# Editing a nanobody against a SUKH-4 immunity protein

Target, a SUKH-4 immunity protein from Paenibacillus (possibly a single domain of it): MISPREFRKKWDSEKNGKLINYSAEHLEKLPLSKEDRLFLSEAGLPASAPPYLEFKTVKNLYDQKNNNCKVKEEYLPIGTTGGGDYVYINTYNRNIIYLDNGNQNKEVFINSTINQLAECILLFSNMIDKAIDTNGEDAYLDNDIPLELITWITNEIKRADPKSLEEGAFWHTELKELINE

Starting binder, a nanobody: QVQLVESGGGLVQAGGSLRLSCAASGRTSRLYIIGWFRQAPGKEREIVGAITSGFGDTYYADSVRGRVTISRDYAQNTVYLQMNSLKPEDTAVYYCAAPPKYVEGLVIREEDARYWGQGTQVTVSS

The two are predicted to dock like this:
Amino acid sequence: MISPREFRKKWDSEKNGKLINYSAEHLEKLPLSKEDRLFLSEAGLPASAPPYLEFKTVKNLYDQKNNNCKVKEEYLPIGTTGGGDYVYINTYNRNIIYLDNGNQNKEVFINSTINQLAECILLFSNMIDKAIDTNGEDAYLDNDIPLELITWITNEIKRADPKSLEEGAFWHTELKELINE
Amino acid sequence: QVQLVESGGGLVQAGGSLRLSCAASGRTSRLYIIGWFRQAPGKEREIVGAITSGFGDTYYADSVRGRVTISRDYAQNTVYLQMNSLKPEDTAVYYCAAPPKYVEGLVIREEDARYWGQGTQVTVSS
Repeated sequence: MISPREFRKKWDSEKNGKLINYSAEHLEKLPLSKEDRLFLSEAGLPASAPPYLEFKTVKNLYDQKNNNCKVKEEYLPIGTTGGGDYVYINTYNRNIIYLDNGNQNKEVFINSTINQLAECILLFSNMIDKAIDTNGEDAYLDNDIPLELITWITNEIKRADPKSLEEGAFWHTELKELINE
Repeated sequence: QVQLVESGGGLVQAGGSLRLSCAASGRTSRLYIIGWFRQAPGKEREIVGAITSGFGDTYYADSVRGRVTISRDYAQNTVYLQMNSLKPEDTAVYYCAAPPKYVEGLVIREEDARYWGQGTQVTVSS
């Protein structure tokens, strides 16, 4: 499991954008585990990251989400998918999920913890960089990803969070998209 | 393949309003950012504004600020450009376009956009 300091060290802010600064004071007021608070305060999350994820501070999301959304009490919003579905920490079990608005808000599993989410994002960003080095700047856009690199990213995500590759989980779906059907 | 299709262009009198639509389809219907561009006769293509896929944050160029609104319908996978108080200088071909990657600050340069629609003509009569 990647540490907050290891993630911050490995994240290339010039290439991938800056990490969000989360206020330890605001995080302390939230029903988060000590481990989740520490990760957010010491490392943070990127404002955007492949594949098509966006993140904001909890304060900003709380201020924006004022329509009495009947989301379960355990769901703390942290971001969105590219389709506008909110991404949550489930504060009861630490899981990262999104609610699929197009499928009656069915819960979709992303990662077991925020640490594993961050590590999978880093690995996927690294896979894109390797694809670009091999097949040029449009490699990811054109879905021109070498098979050995698809194998590599699959094995790395399995090592980081094997549950994220179960049928129907977010990363399983995203890795399946890399395989030209 | 992502496909973008504009619609809603036409002839309108100065001071009028028009709503353009950009329907997205294909493999990656959930793009990071969709932007609106326009190209007036004899001019270079310029950004009008953009909206993010996730949170719906918007950017508007100074030339149209206060007169346009970009919005999104996730169920229809469509982005709208509502234009009000139209002027003859708004006459242009309007394109929706998307970069393959997130663009910090929402200002999409023409060279960053990978996916383009065919364009829809807007003509504002004096």

Residues are numbered sequentially along each chain, without an antibody numbering scheme. The binder's CDR2 loop meets target loop residues E54 to K56 and the strands carrying G79, T80 and Y86. CDR1 touches target Y52 and N143, while CDR3 reaches target S48 and the helix carrying L141.

All structures and outcomes here are computational predictions, untested by experiment. Each candidate is made from, and compared with, the best design so far, called the reference.

## CDR2 and the neighbouring CDR3

The first candidate, F55Q in CDR2, underperforms badly in silico. Binder F55 lies against target E54, F55, K56, L61, G79, T80 and Y86, whereas the glutamine version finds no reliable pose. A flexible, polar side chain is probably a poor substitute for a ring in this partly hydrophobic patch.

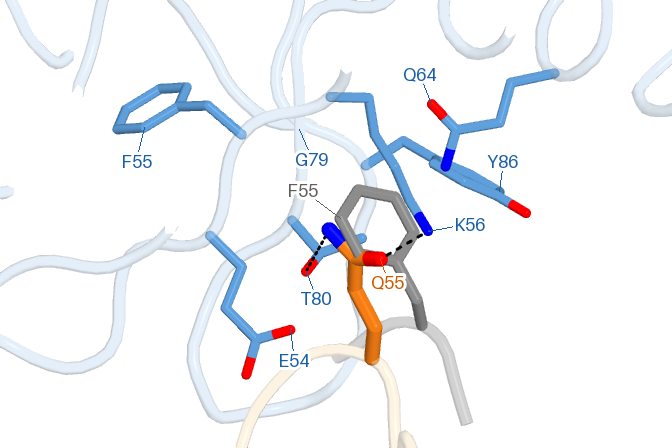
F55Q near target E54, F55, K56 and T80, with the old side chain gray, the new one orange and target residues blue. Dashes in these pictures mark polar contacts in a single prediction; the discussion ignores those that don't recur across predictions.

K101P, in CDR3, ranks lower. The lysine has no consistent partner, and proline adds packing against target Y140 and L141. However, binder Y102 trades target S48 for I128, and binder F55 loses target Y86. Proline may reshape the loop at a cost greater than its new contacts repay.

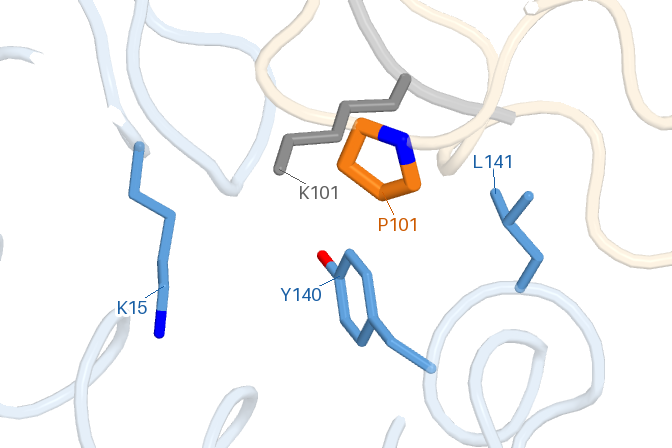
K101P with target K15, Y140 and L141.

With D57E in CDR2, the modelled interaction gets weaker. Glutamate keeps the salt bridge to target K56 and also packs against it. CDR1 picks up contacts, but binder F55 again loses target Y86. The longer acid may nudge CDR2 out of place.

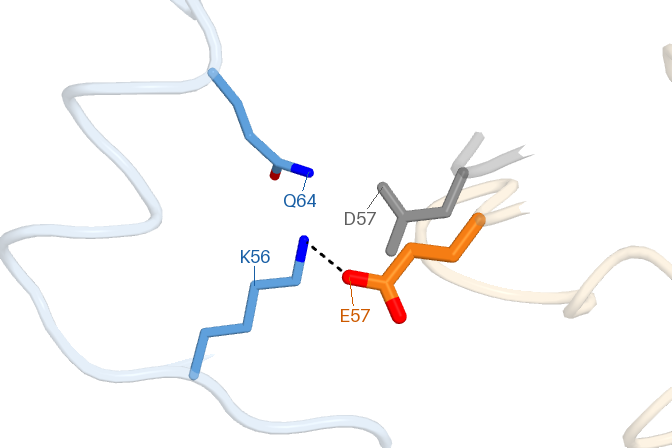
D57E beside target K56 and Q64.

G54A, also in CDR2, brings a large predicted loss. The glycine's backbone hydrogen-bonds to target E54, and with alanine the binder has no dependable placement. Glycine fits tight spaces and unusual backbone angles, either of which could explain why a methyl group matters so much.

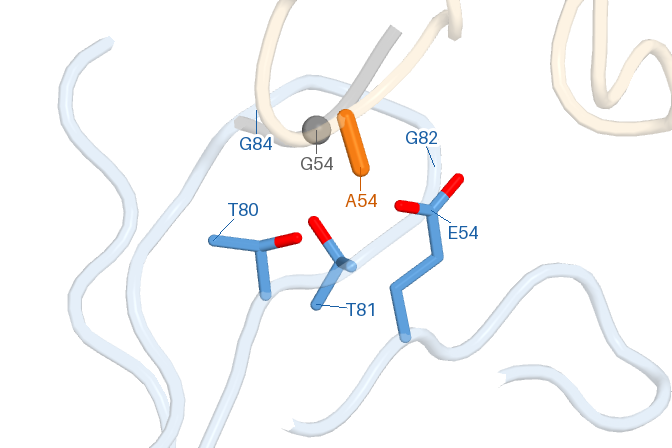
G54A among target E54, T80, T81 and G82.

F55Y+P100I comes out far behind in the prediction. It adds a hydroxyl to the CDR2 ring and puts a branched side chain in CDR3, where proline only grazes target L141. No convincing pose emerges, and this candidate alone cannot divide the blame.

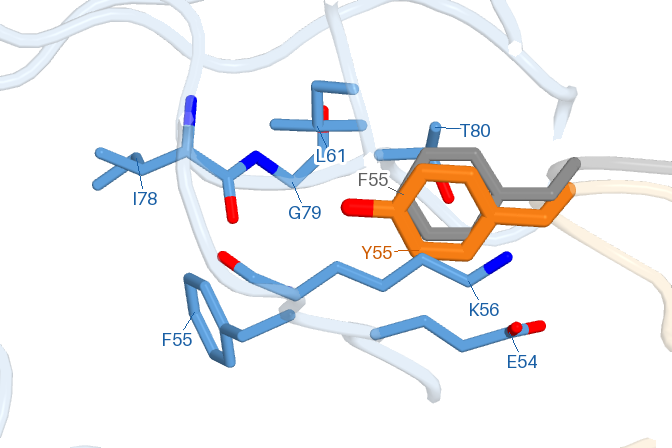
F55Y with target F55, L61, I78 and G79.

F55Y by itself also underperforms in silico, though less severely, which suggests that P100I adds to the pair's loss. The pose is again uncertain. The patch around target L61 and G79 may have neither room nor a partner for the hydroxyl, so the starting design remains the reference.

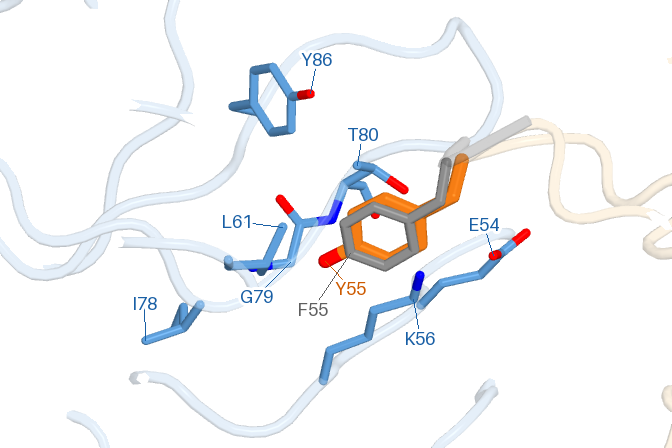
F55Y with target L61, G79, T80 and Y86.

## Around the target's L141 helix

P100A yields a predicted gain and becomes the reference. Alanine still only brushes target L141, and now E137 and D138 too. Elsewhere, binder R30 gains a hydrogen bond to the backbone of target E177, and binder Y102 meets target G17. A small residue without proline's ring may let the loops settle better.

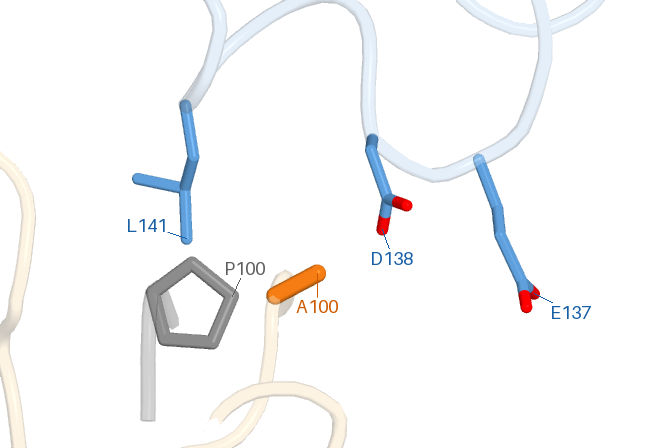
P100A near target E137, D138 and L141.

L31V+S53N, spanning CDR1 and CDR2, ranks lower. Binder L31 packs against target L141 and makes a backbone hydrogen bond to target Y52, but the shorter valine hardly reaches either. Asparagine keeps serine's contact with target G82 and adds a hydrogen bond to its backbone, while binder R27 gains a salt bridge to target E181. The lost leucine contacts may outweigh these additions, though neither edit is tested alone.

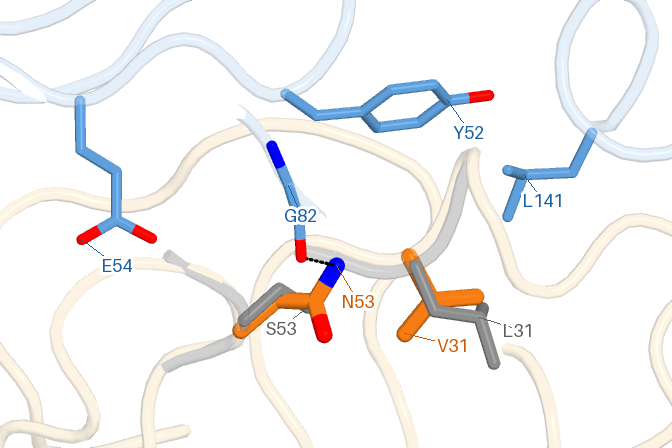
L31V+S53N with target Y52, E54, G82 and L141.

Y115L, in CDR3, outperforms the reference by a wide margin in silico and is carried forward with P100A. Tyrosine rests on target L141 and hydrogen-bonds to target D142, whereas leucine just skims L141. Binder R30 gains a hydrogen bond to target Y140. These contacts do not explain so large a gain; perhaps the bulky ring hinders the fit nearby.

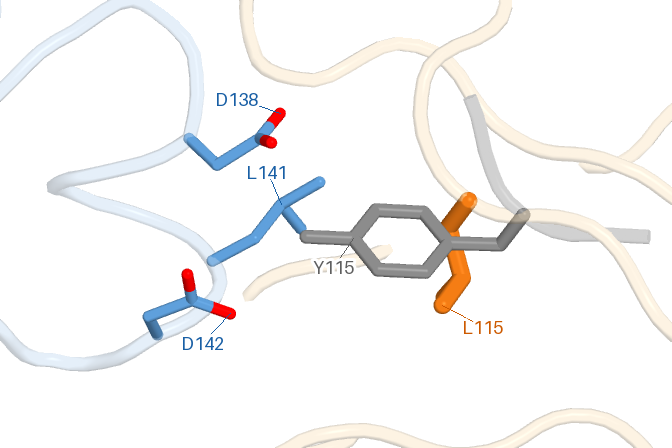
Y115L beside target D138, L141 and D142.

## CDR1 and the loops beside it

The modelled interaction gets much weaker with R30G+G54P. In the reference, binder R30 lies against target Y140 and hydrogen-bonds to Y140, N143 and the backbone of E177. The pair removes that side chain and stiffens CDR2, leaving no trustworthy pose. Either edit could be responsible.

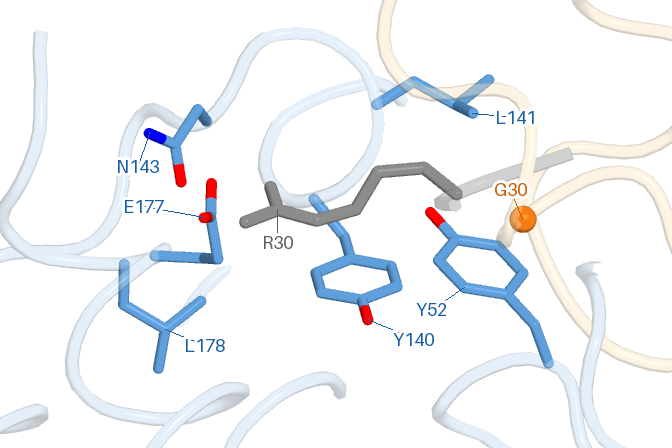
R30G with target Y140, L141, N143 and E177.

G54I likewise ranks far lower. The glycine's backbone bond to target E54 gives way to an unsettled complex. Alanine and isoleucine each fare badly here, as does the pair containing proline, so the position appears to need glycine.

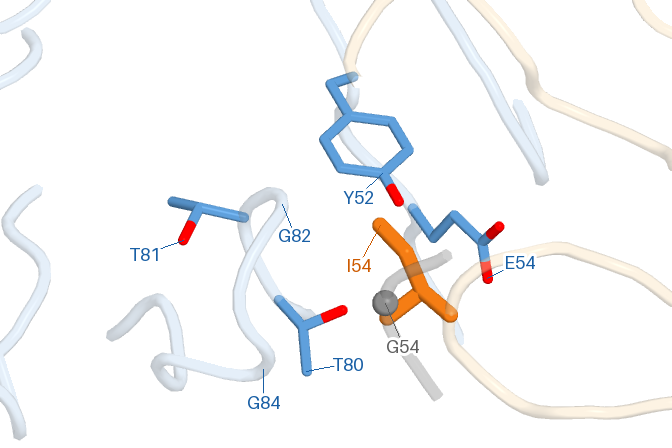
G54I among target E54, T80, G82 and G84.

Y32L+L115K comes out ahead in the prediction, and both edits join the reference. In CDR1, tyrosine makes only glancing contact with target S48 and E54, while leucine settles against nonpolar target A49 and P50. Lysine lays its hydrocarbon stem on target L141 and forms a salt bridge with D142. Binder Y102 and E104 gain contacts with target A47 and K18 respectively, although binder S53 leaves target G82. Both new side chains look well matched, but their shares cannot be separated here.

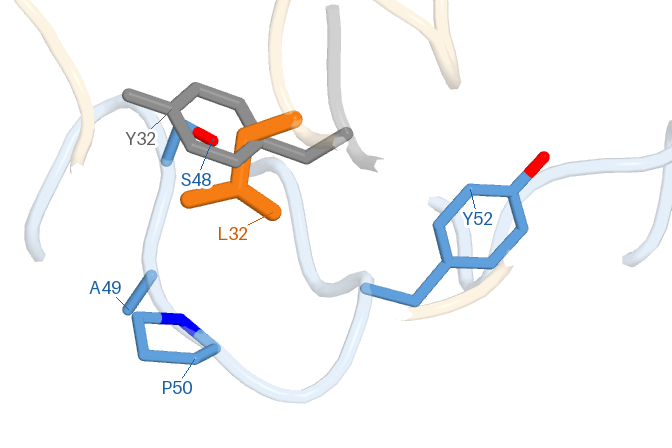
Y32L beside target S48, A49, P50 and Y52.

R30K+S53D produces a predicted loss. Lysine retains arginine's contacts with target Y140 and N143 and adds L141, but drops the hydrogen bond to the backbone of target E177. Aspartate keeps serine's backbone bond to target E54 while bringing a like charge near it. Shorter reach, repulsion or both could account for the result.

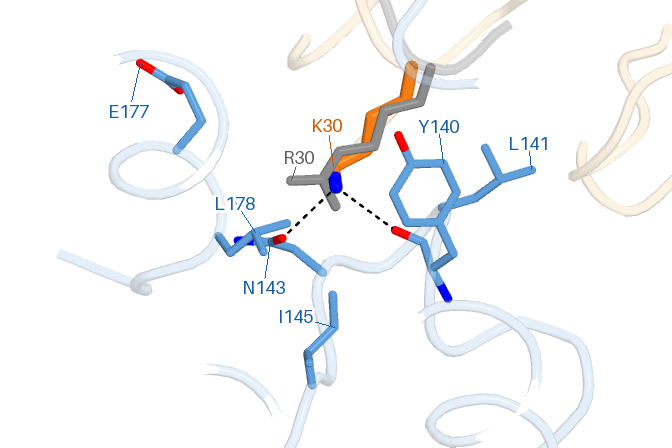
R30K with target Y140, L141, N143 and E177.

Restoring tyrosine with L32Y makes the modelled interaction weaker. The packing on target A49 and P50 disappears. Binder S53 regains target G82, but in CDR3, K101 loses a salt bridge to target D129, Y102 leaves target A47, and E104 loses its bond to the backbone of target K18. Since K115 is unchanged, this isolates a benefit of leucine, which stays.

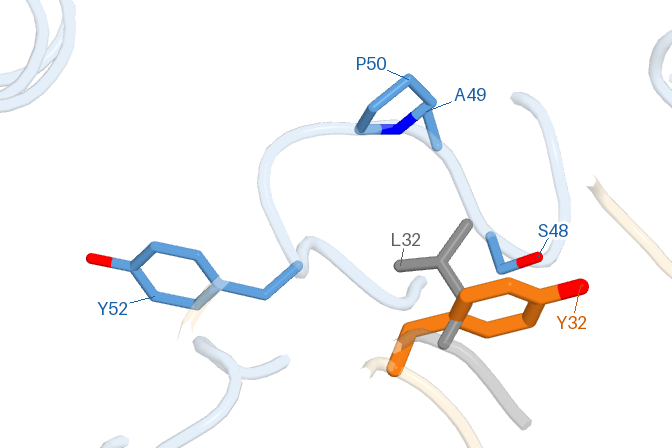
L32Y beside target S48, A49, P50 and Y52.

## From target Y52 to the E54 loop

S29T, in CDR1, ranks about level with the reference and is not kept. Threonine rests against target Y52 just as serine does, so the extra methyl seems to be tolerated without adding anything.

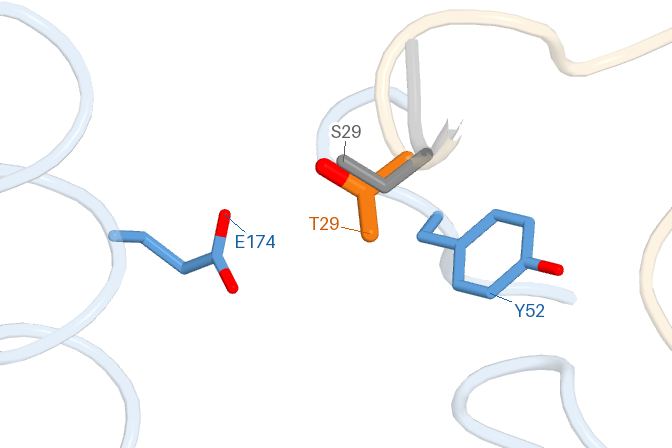
S29T with target Y52 and E174.

S29I falls far behind in the prediction. Isoleucine holds no lasting contact with the target, binder R30 loses its packing and backbone bond to target Y140, and binder R27 shifts from target N143 to Y140 and L141. A larger side chain without a hydroxyl appears to dislodge CDR1.

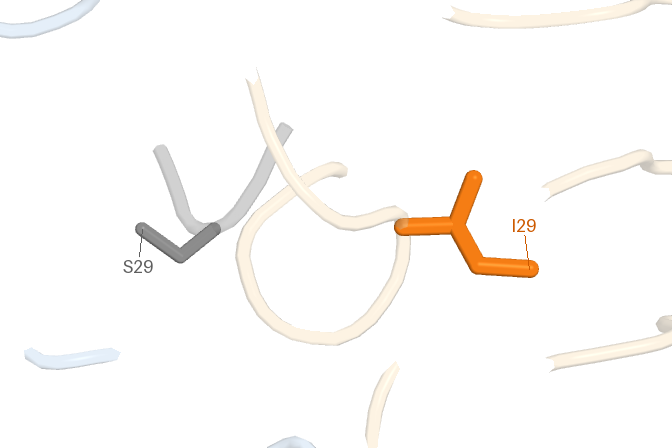
S29I, with the old binder laid onto the new pose and no target residue close enough to draw.

F55Q+Y102E, spanning CDR2 and CDR3, brings a steep predicted loss. Glutamine keeps the backbone bond to target E54 but loses target F55, L61 and G79. Glutamate swaps tyrosine's packing on target A47 and S48 for contact with N16 and a hydrogen bond to S48. Binder D57 also loses its salt bridge to target K56. Given its earlier showing, F55Q may be enough to explain this, leaving the effect of Y102E unknown.

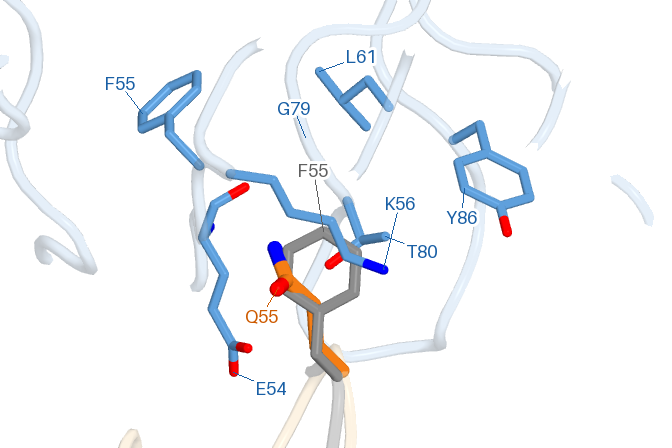
F55Q with target E54, F55, L61 and G79.

## The design and its site

The best design carries Y32L+P100A+Y115K. It far outperforms the start in silico, and its interface is predicted with confidence.

Its sequence: QVQLVESGGGLVQAGGSLRLSCAASGRTSRLLIIGWFRQAPGKEREIVGAITSGFGDTYYADSVRGRVTISRDYAQNTVYLQMNSLKPEDTAVYYCAAPAKYVEGLVIREEDARKWGQGTQVTVSS

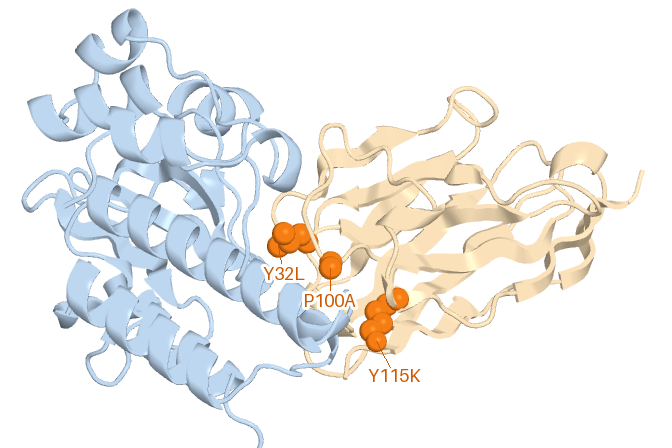
The final complex, with the target pale blue, the binder pale orange and side chains that differ from the start as orange spheres.

In CDR2, the predictions favor glycine at binder position 54, bonding through its backbone to target E54, and phenylalanine at 55 against target F55, L61, G79 and T80. At 57, the shorter acid, aspartate, is the preferred partner for target K56.

In CDR1, they favor a small hydroxyl-bearing residue at 29 against target Y52, and leucine at 32 on target A49 and P50. Arginine at 30 links target Y140, N143 and E177 and looks worth keeping, as do binder L31 and S53, although all three are changed only in pairs.

In CDR3, they favor alanine at 100 beside target L141, and leucine over tyrosine at 115. Lysine also suits 115, reaching target D142, though its advantage over leucine is unproven. Binder K101 and R114 meet the target's acidic D129 and D138, and binder Y102 covers target A47 and S48.

The models argue against a side chain at binder position 54, polar groups at 55, bulk at 29, tyrosine at 32 and proline at 100 or 101. They also suggest judging each edit across the whole interface, because a new local contact can come with losses in another loop.